# Side-chain swaps in a minibinder against an OmpR/PhoB-type domain

The target is an OmpR/PhoB-type domain-containing protein from Steroidobacteraceae.

Target sequence: MTTTAFGPFRFELDQRRLFRGDTPVRLGSRAREVLGALVEQAGQVVRKRDLMAHVWPDMIVEEGTLRVHISSLRKVLGESGAGDQYIENVTGRGYRFSARVTFADS

Starting binder: QIYERIEGNYLVAMRLEEIGGEPYYHTKVFRKDGDEFDLDNPLVFLFKKTADSTHDSIVAAAIDAAE

Computed backbone of the complex, before any changes:
Amino acid sequence: MTTTAFGPFRFELDQRRLFRGDTPVRLGSRAREVLGALVEQAGQVVRKRDLMAHVWPDMIVEEGTLRVHISSLRKVLGESGAGDQYIENVTGRGYRFSARVTFADS
Amino acid sequence: QIYERIEGNYLVAMRLEEIGGEPYYHTKVFRKDGDEFDLDNPLVFLFKKTADSTHDSIVAAAIDAAE
């Protein structure tokens, strides 16, 4: 089991479970997959097309749907105002998880 | 022409559309924000209509996709 840490959060990569300290953070299954895909490739730009194909395999999904999930994740992570502390929109390319991530096997 | 269903914290609205000569359910899913649905931020999916499609099956698929 690989656990990651960023800010006050702990995220279990395999089970896609997010915690703030010891408190579980409720996320829907697709929101957990979006976060997982970005954290697994932290520091790298993930194209919108690739992210959507990962999260919604074999489905036709509008890009706006991804944006709504990203907005929801930003709110959950506490990115109020102008901050891009965790999830960065790389204009014309996609999204990047920009926070420092610590990886640990257990 | 528009079918709407409320299931828990989701409002699903769908209509049948032809895309490339094929029928699809164009679905919008709205999540609750407090006591009201967030009508400004739809989650939008298209599901190809098949012989097995029902309003119930599309609503279930849309909610699963919106989670």

All structures and binding effects described here are computed predictions, not experimental measurements.

## N41K

The first swap puts lysine in place of Asn41, a binder loop residue that rests against the target's Val68. Swapped into the starting design, our parent, N41K is predicted to impair binding and is not kept. Lysine still touches Val68, so the contacts don't explain the loss.

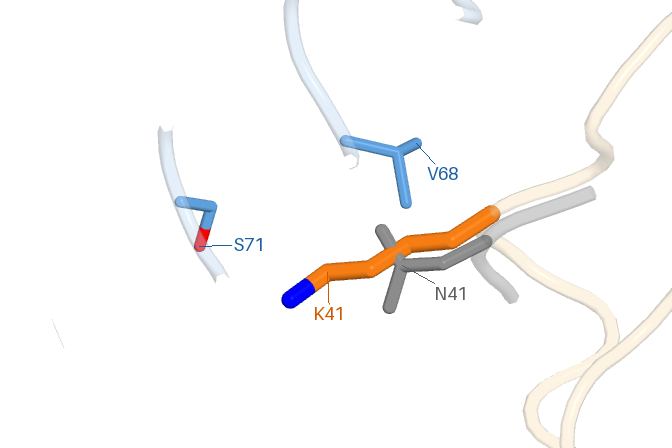
N41K beside the target's Val68 and Ser71, with the old side chain gray, the new one orange and target residues blue. Here and below, any dashes link polar atoms that lie close in one sampled model; the text goes by what most predictions agree on, which may be fewer bonds.

## D64L

Asp64, on the binder's helix, makes a salt bridge and a backbone hydrogen bond with the target's Arg30. The predicted effect of changing it to leucine is unfavorable, so aspartate stays.

The backbone bond survives, but the salt bridge goes. The binder's Ala65 gains a backbone bond to Arg30, while its Ala66 loses one to the target's His69. Taking away the arginine's charged partner is the likeliest cost.

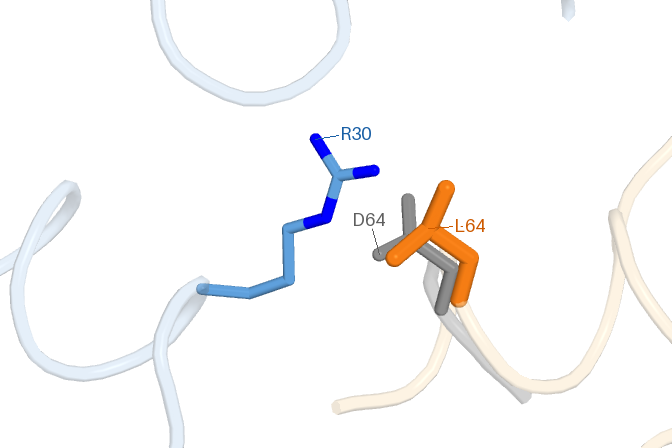
D64L with the target's Arg30.

## V44Y

Tyrosine replaces Val44 on the binder's fourth strand. The valine pairs backbone to backbone with the target's Glu62, leans on that residue, and makes a backbone hydrogen bond to the target's Thr65.

Predicted affinity drops sharply, and the parent stands. The variant cannot be placed reliably on the target. Perhaps the ring is too large for a spot where the backbones run so close.

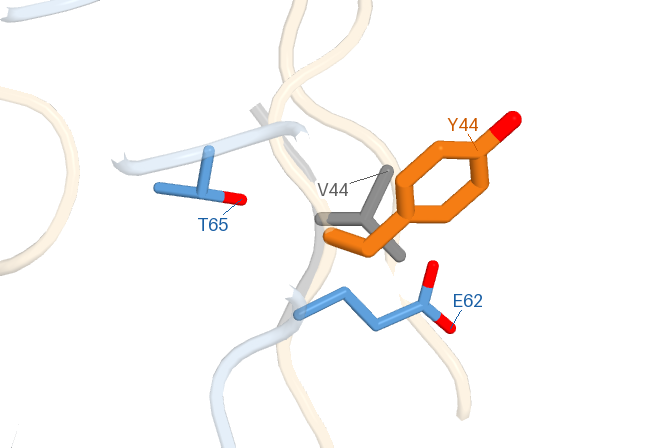
V44Y with the target's Glu62 and Thr65.

## A66L

Ala66, at the end of the binder's helix, makes a backbone hydrogen bond to the target's His69. When leucine is introduced here, modelled binding declines steeply, and alanine is retained. No trustworthy complex emerges. Leucine offers the same backbone groups, so I suspect its side chain lacks room.

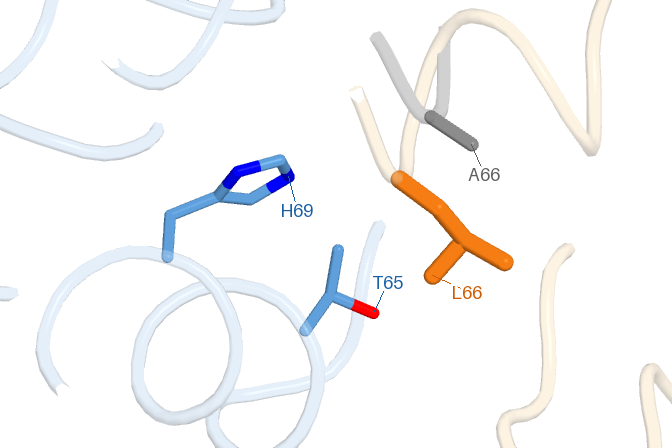
A66L with the target's Thr65 and His69.

## L46Y/A66Y

This variant puts tyrosine at two binder positions: Leu46, on the fourth strand, which lies against the target's Ile60 and pairs with its backbone, and Ala66, which bonds to the target's His69. If both swaps are made, binding is expected to be far poorer, so the pair is dropped.

The binding mode is uncertain, and the swaps aren't separated, though A66L makes bulk at position 66 the natural suspect.

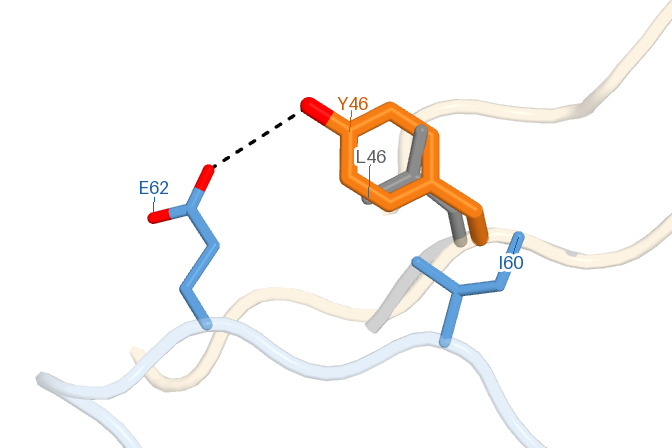
L46Y with the target's Ile60 and Glu62.

## L39F

Leu39 sits in a binder loop and has no persistent contact with the target. Swapped into the parent, phenylalanine boosts predicted binding, and this variant becomes the new parent.

Phe39 makes no lasting contact either, so the interface offers no explanation. The ring might help settle the binder's own loop, but that is a guess.

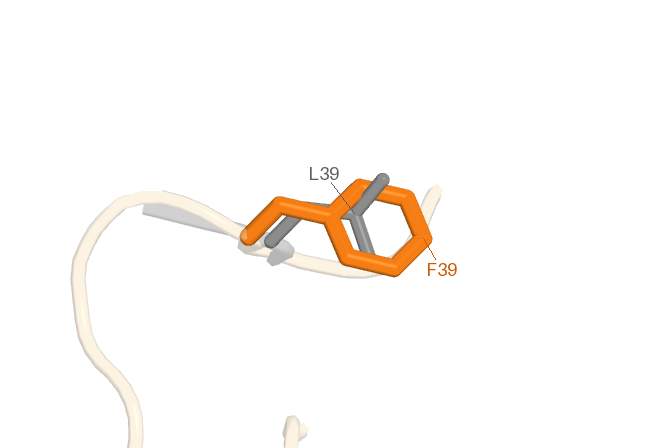
L39F, with no target residue near enough to draw.

## L43E/F45L

Glutamate and leucine replace two residues on the binder's fourth strand. Leu43 lies against Thr65, Val68 and His69 of a target helix, and Phe45 nestles among the target's Trp56, Val61 and Thr65. The computed effect on binding is strongly unfavorable, and neither swap is kept.

The binder no longer finds a well-defined position. Burying a charge could be responsible, as could losing the aromatic ring; this variant alone can't tell us.

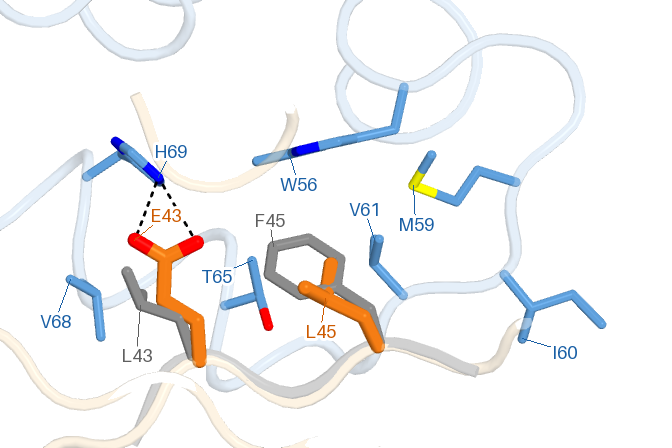
L43E/F45L with the target's Trp56, Met59, Ile60, Val61, Thr65, Val68 and His69.

## R31I

Isoleucine replaces Arg31 on the binder's third strand, which in this parent hydrogen-bonds to the target's Ser72. Predicted affinity is essentially flat, and arginine stays.

Ile31 has no regular partner on the target. The binder's Asn41 also leaves target Val68, while its Glu67 gains a backbone bond with target Arg30. Either the Ser72 bond is worth little or the new bond offsets its loss.

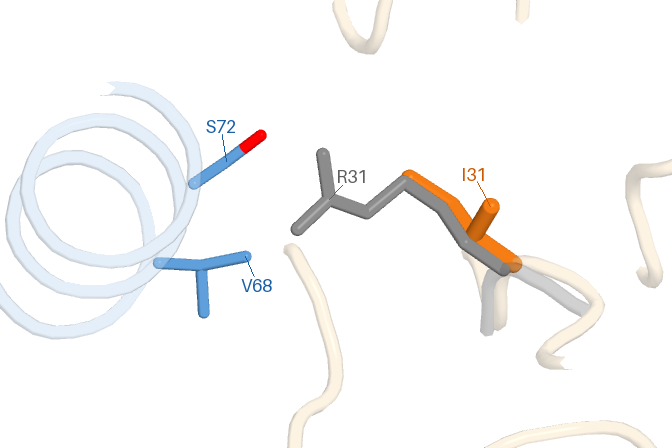
R31I with the target's Val68 and Ser72.

## F45L

Here the binder's Phe45, which touches the target's Trp56, Val61 and Thr65, changes alone. When leucine is introduced, predicted binding declines severely, so phenylalanine remains.

There is no dependable model of the bound variant. Leucine is hydrophobic too, so the site probably needs the ring's size and flat face. This swap could account for the L43E/F45L result by itself, leaving the effect of L43E unknown.

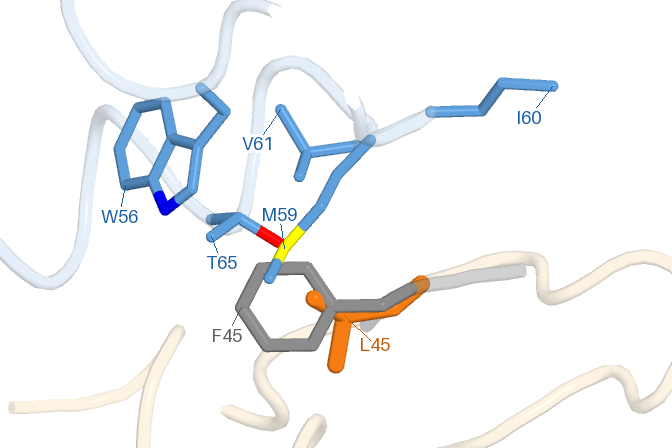
F45L with the target's Trp56, Met59, Ile60, Val61 and Thr65.

## L43V

The binder's Leu43 spans Thr65, Val68 and His69 on the target helix. If it becomes valine, binding is expected to be much poorer, and the parent is unchanged.

Val43 keeps Thr65 and Val68 but misses His69. The binder's Asn41 loses Val68, and its Glu67 gains a backbone bond with target Arg30. A short side chain branched close to the backbone may fill the space against the helix poorly.

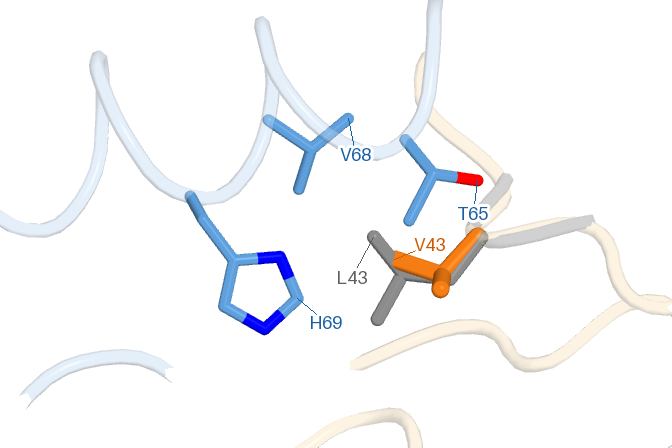
L43V with the target's Thr65, Val68 and His69.

## A66K

Lysine now takes the place of binder Ala66, with its backbone bond to the target's His69. In the parent, this swap badly impairs modelled binding and is discarded.

The complex again can't be modelled with confidence. Leucine, lysine and, in a double swap, tyrosine differ in chemistry yet share this outcome, which points to size as the problem.

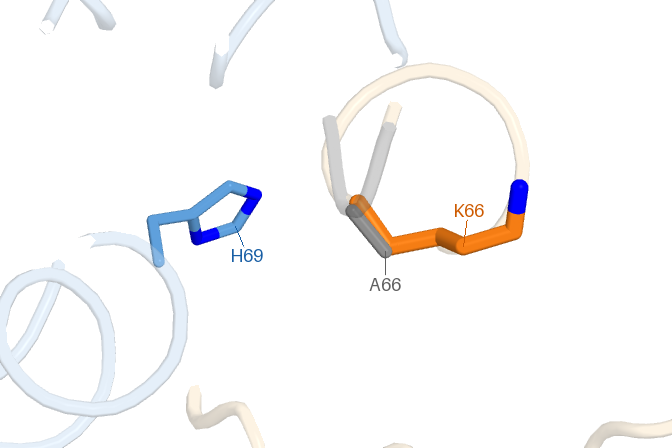
A66K with the target's His69.

## V44S/E67W

Serine replaces binder Val44, the partner of target Glu62 and Thr65. Tryptophan replaces the binder's terminal Glu67, which in this parent makes backbone bonds to target Ala31 and His69. Their joint predicted effect is unfavorable, and both are left behind.

Ser44 keeps valine's contacts and adds a hydrogen bond to Glu62, as does the binder's His26. Trp67 trades the old bonds for backbone pairing with target Ser29 and Arg30, and lies against target Arg26 and Gly28. Binder Leu43 loses His69. Serine's weaker preference for strands may outweigh the added contacts, but neither swap is isolated.

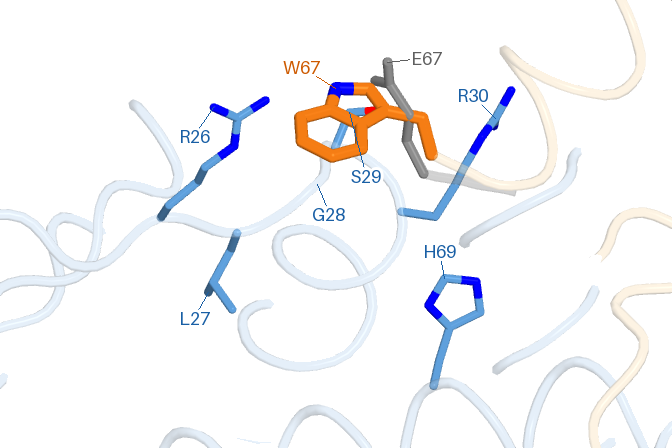
E67W with the target's Arg26, Leu27, Gly28, Ser29, Arg30 and His69.

## H55N/E67A

His55, on the binder's helix with no sustained target contact, becomes asparagine. Binder Glu67, bonded through the backbone to target Ala31 and His69, becomes alanine. Computed affinity stays about level, and the parent is retained.

Asn55 is also disengaged. The binder's Ala67 and Ala65 now make backbone bonds to target Arg30, while its Leu43 and Ala66 lose His69. The terminus seems able to rearrange its backbone bonds without needing the glutamate side chain.

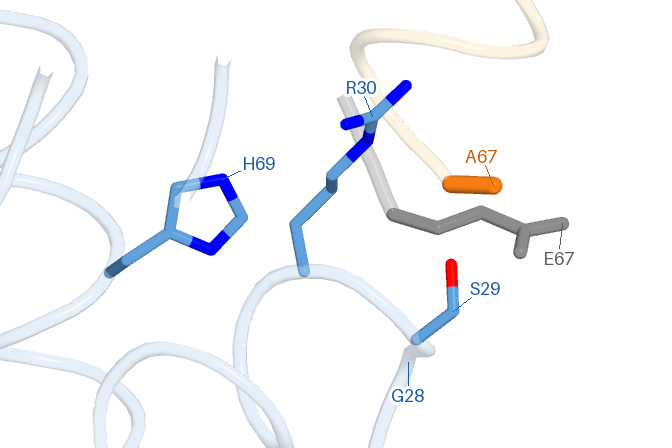
E67A with the target's Gly28, Ser29, Arg30 and His69.

## L43M

Methionine replaces binder Leu43, which contacts the target's Thr65, Val68 and His69. When it is introduced, predicted binding improves, and the parent now carries L39F/L43M.

Met43 touches Thr65 and Val68 but not His69, and binder Asn41 comes off Val68. Valine lost those same contacts with the opposite outcome, so they can't explain the difference. Plausibly the longer, flexible methionine fits the helix surface more closely.

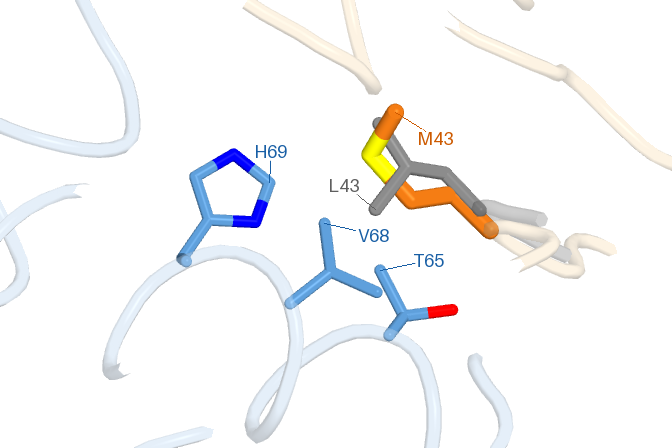
L43M with the target's Thr65, Val68 and His69.

## E67D

In the new parent, binder Glu67 simply rests against the target's Gly28. If it is shortened to aspartate, binding is expected to be comparable, so the swap isn't adopted.

Asp67 keeps that contact and adds a hydrogen bond to the backbone of target Ser29. At a presumably mobile chain end, that bond may be worth little more than one to water.

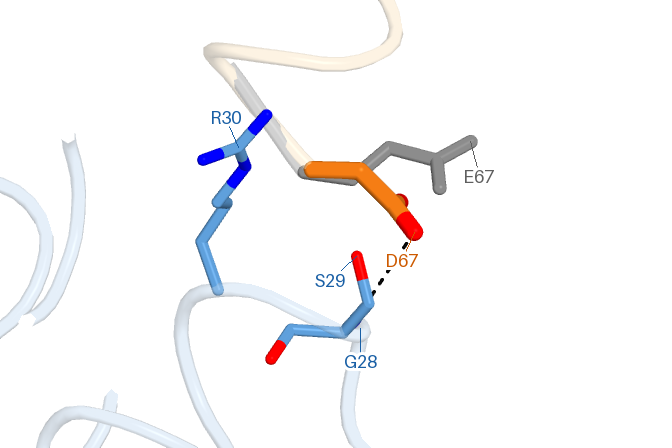
E67D with the target's Gly28, Ser29 and Arg30.

## L46Y/E67Q

Tyrosine replaces binder Leu46, which touches target Ile60 and pairs with its backbone, and glutamine replaces binder Glu67, beside target Gly28. Swapped into the parent, the pair boosts predicted binding, and both are carried forward.

Tyr46 preserves the Ile60 interactions and also reaches target Glu62, touching it and forming a hydrogen bond. Gln67 bonds backbone to backbone with target Ser29, Arg30 and Ala31. Either swap or both could supply the gain. That Tyr46 is accommodated here strengthens the suspicion that A66Y caused the L46Y/A66Y loss.

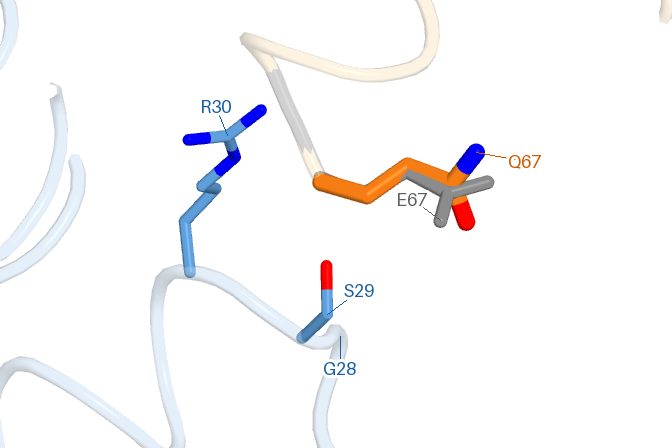
E67Q with the target's Gly28, Ser29 and Arg30.

## L39F/L43M/L46Y/E67Q together

The best design combines these four swaps. It is predicted to bind far better than the start, and its interface is modelled with confidence.

Final binder: QIYERIEGNYLVAMRLEEIGGEPYYHTKVFRKDGDEFDFDNPMVFYFKKTADSTHDSIVAAAIDAAQ

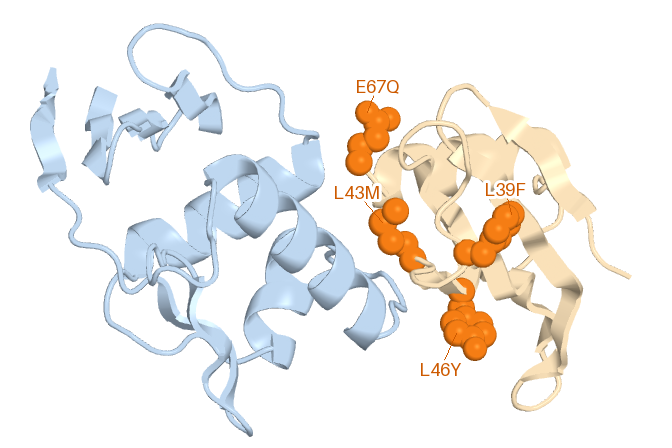
The final complex, with the target pale blue, the binder pale orange and side chains that differ from the start as orange spheres.

## What this target wants from a binder

The predictions favor a binder strand that pairs, through positions 44 and 46, with the backbone of target Glu62 and Ile60. Along that strand they prefer flexible, hydrophobic methionine at 43 against target Thr65 and Val68, compact valine at 44, and phenylalanine at 45 among target Trp56, Met59, Val61 and Thr65. Tyrosine at 46 adds a bond to Glu62, though its benefit appears only alongside E67Q. The binder's Tyr24 and Phe47, never varied, cover target Ile60 and Met59.

At the end of the binder's helix, the predictions favor aspartate at 64 for target Arg30 and a small alanine at 66 by target His69; the untested Ala65 meets target Trp56 and Met59. Binder position 67 is more tolerant and seems to work mainly through its backbone. Phenylalanine is preferred at 39, for reasons the contacts don't reveal.

The changes to avoid, by these predictions, are bulk at binder position 66, tyrosine at 44, leucine for the ring at 45, valine at 43, leucine for the acid at 64, and lysine at 41. An extra hydrogen bond alone is no assurance of better predicted binding.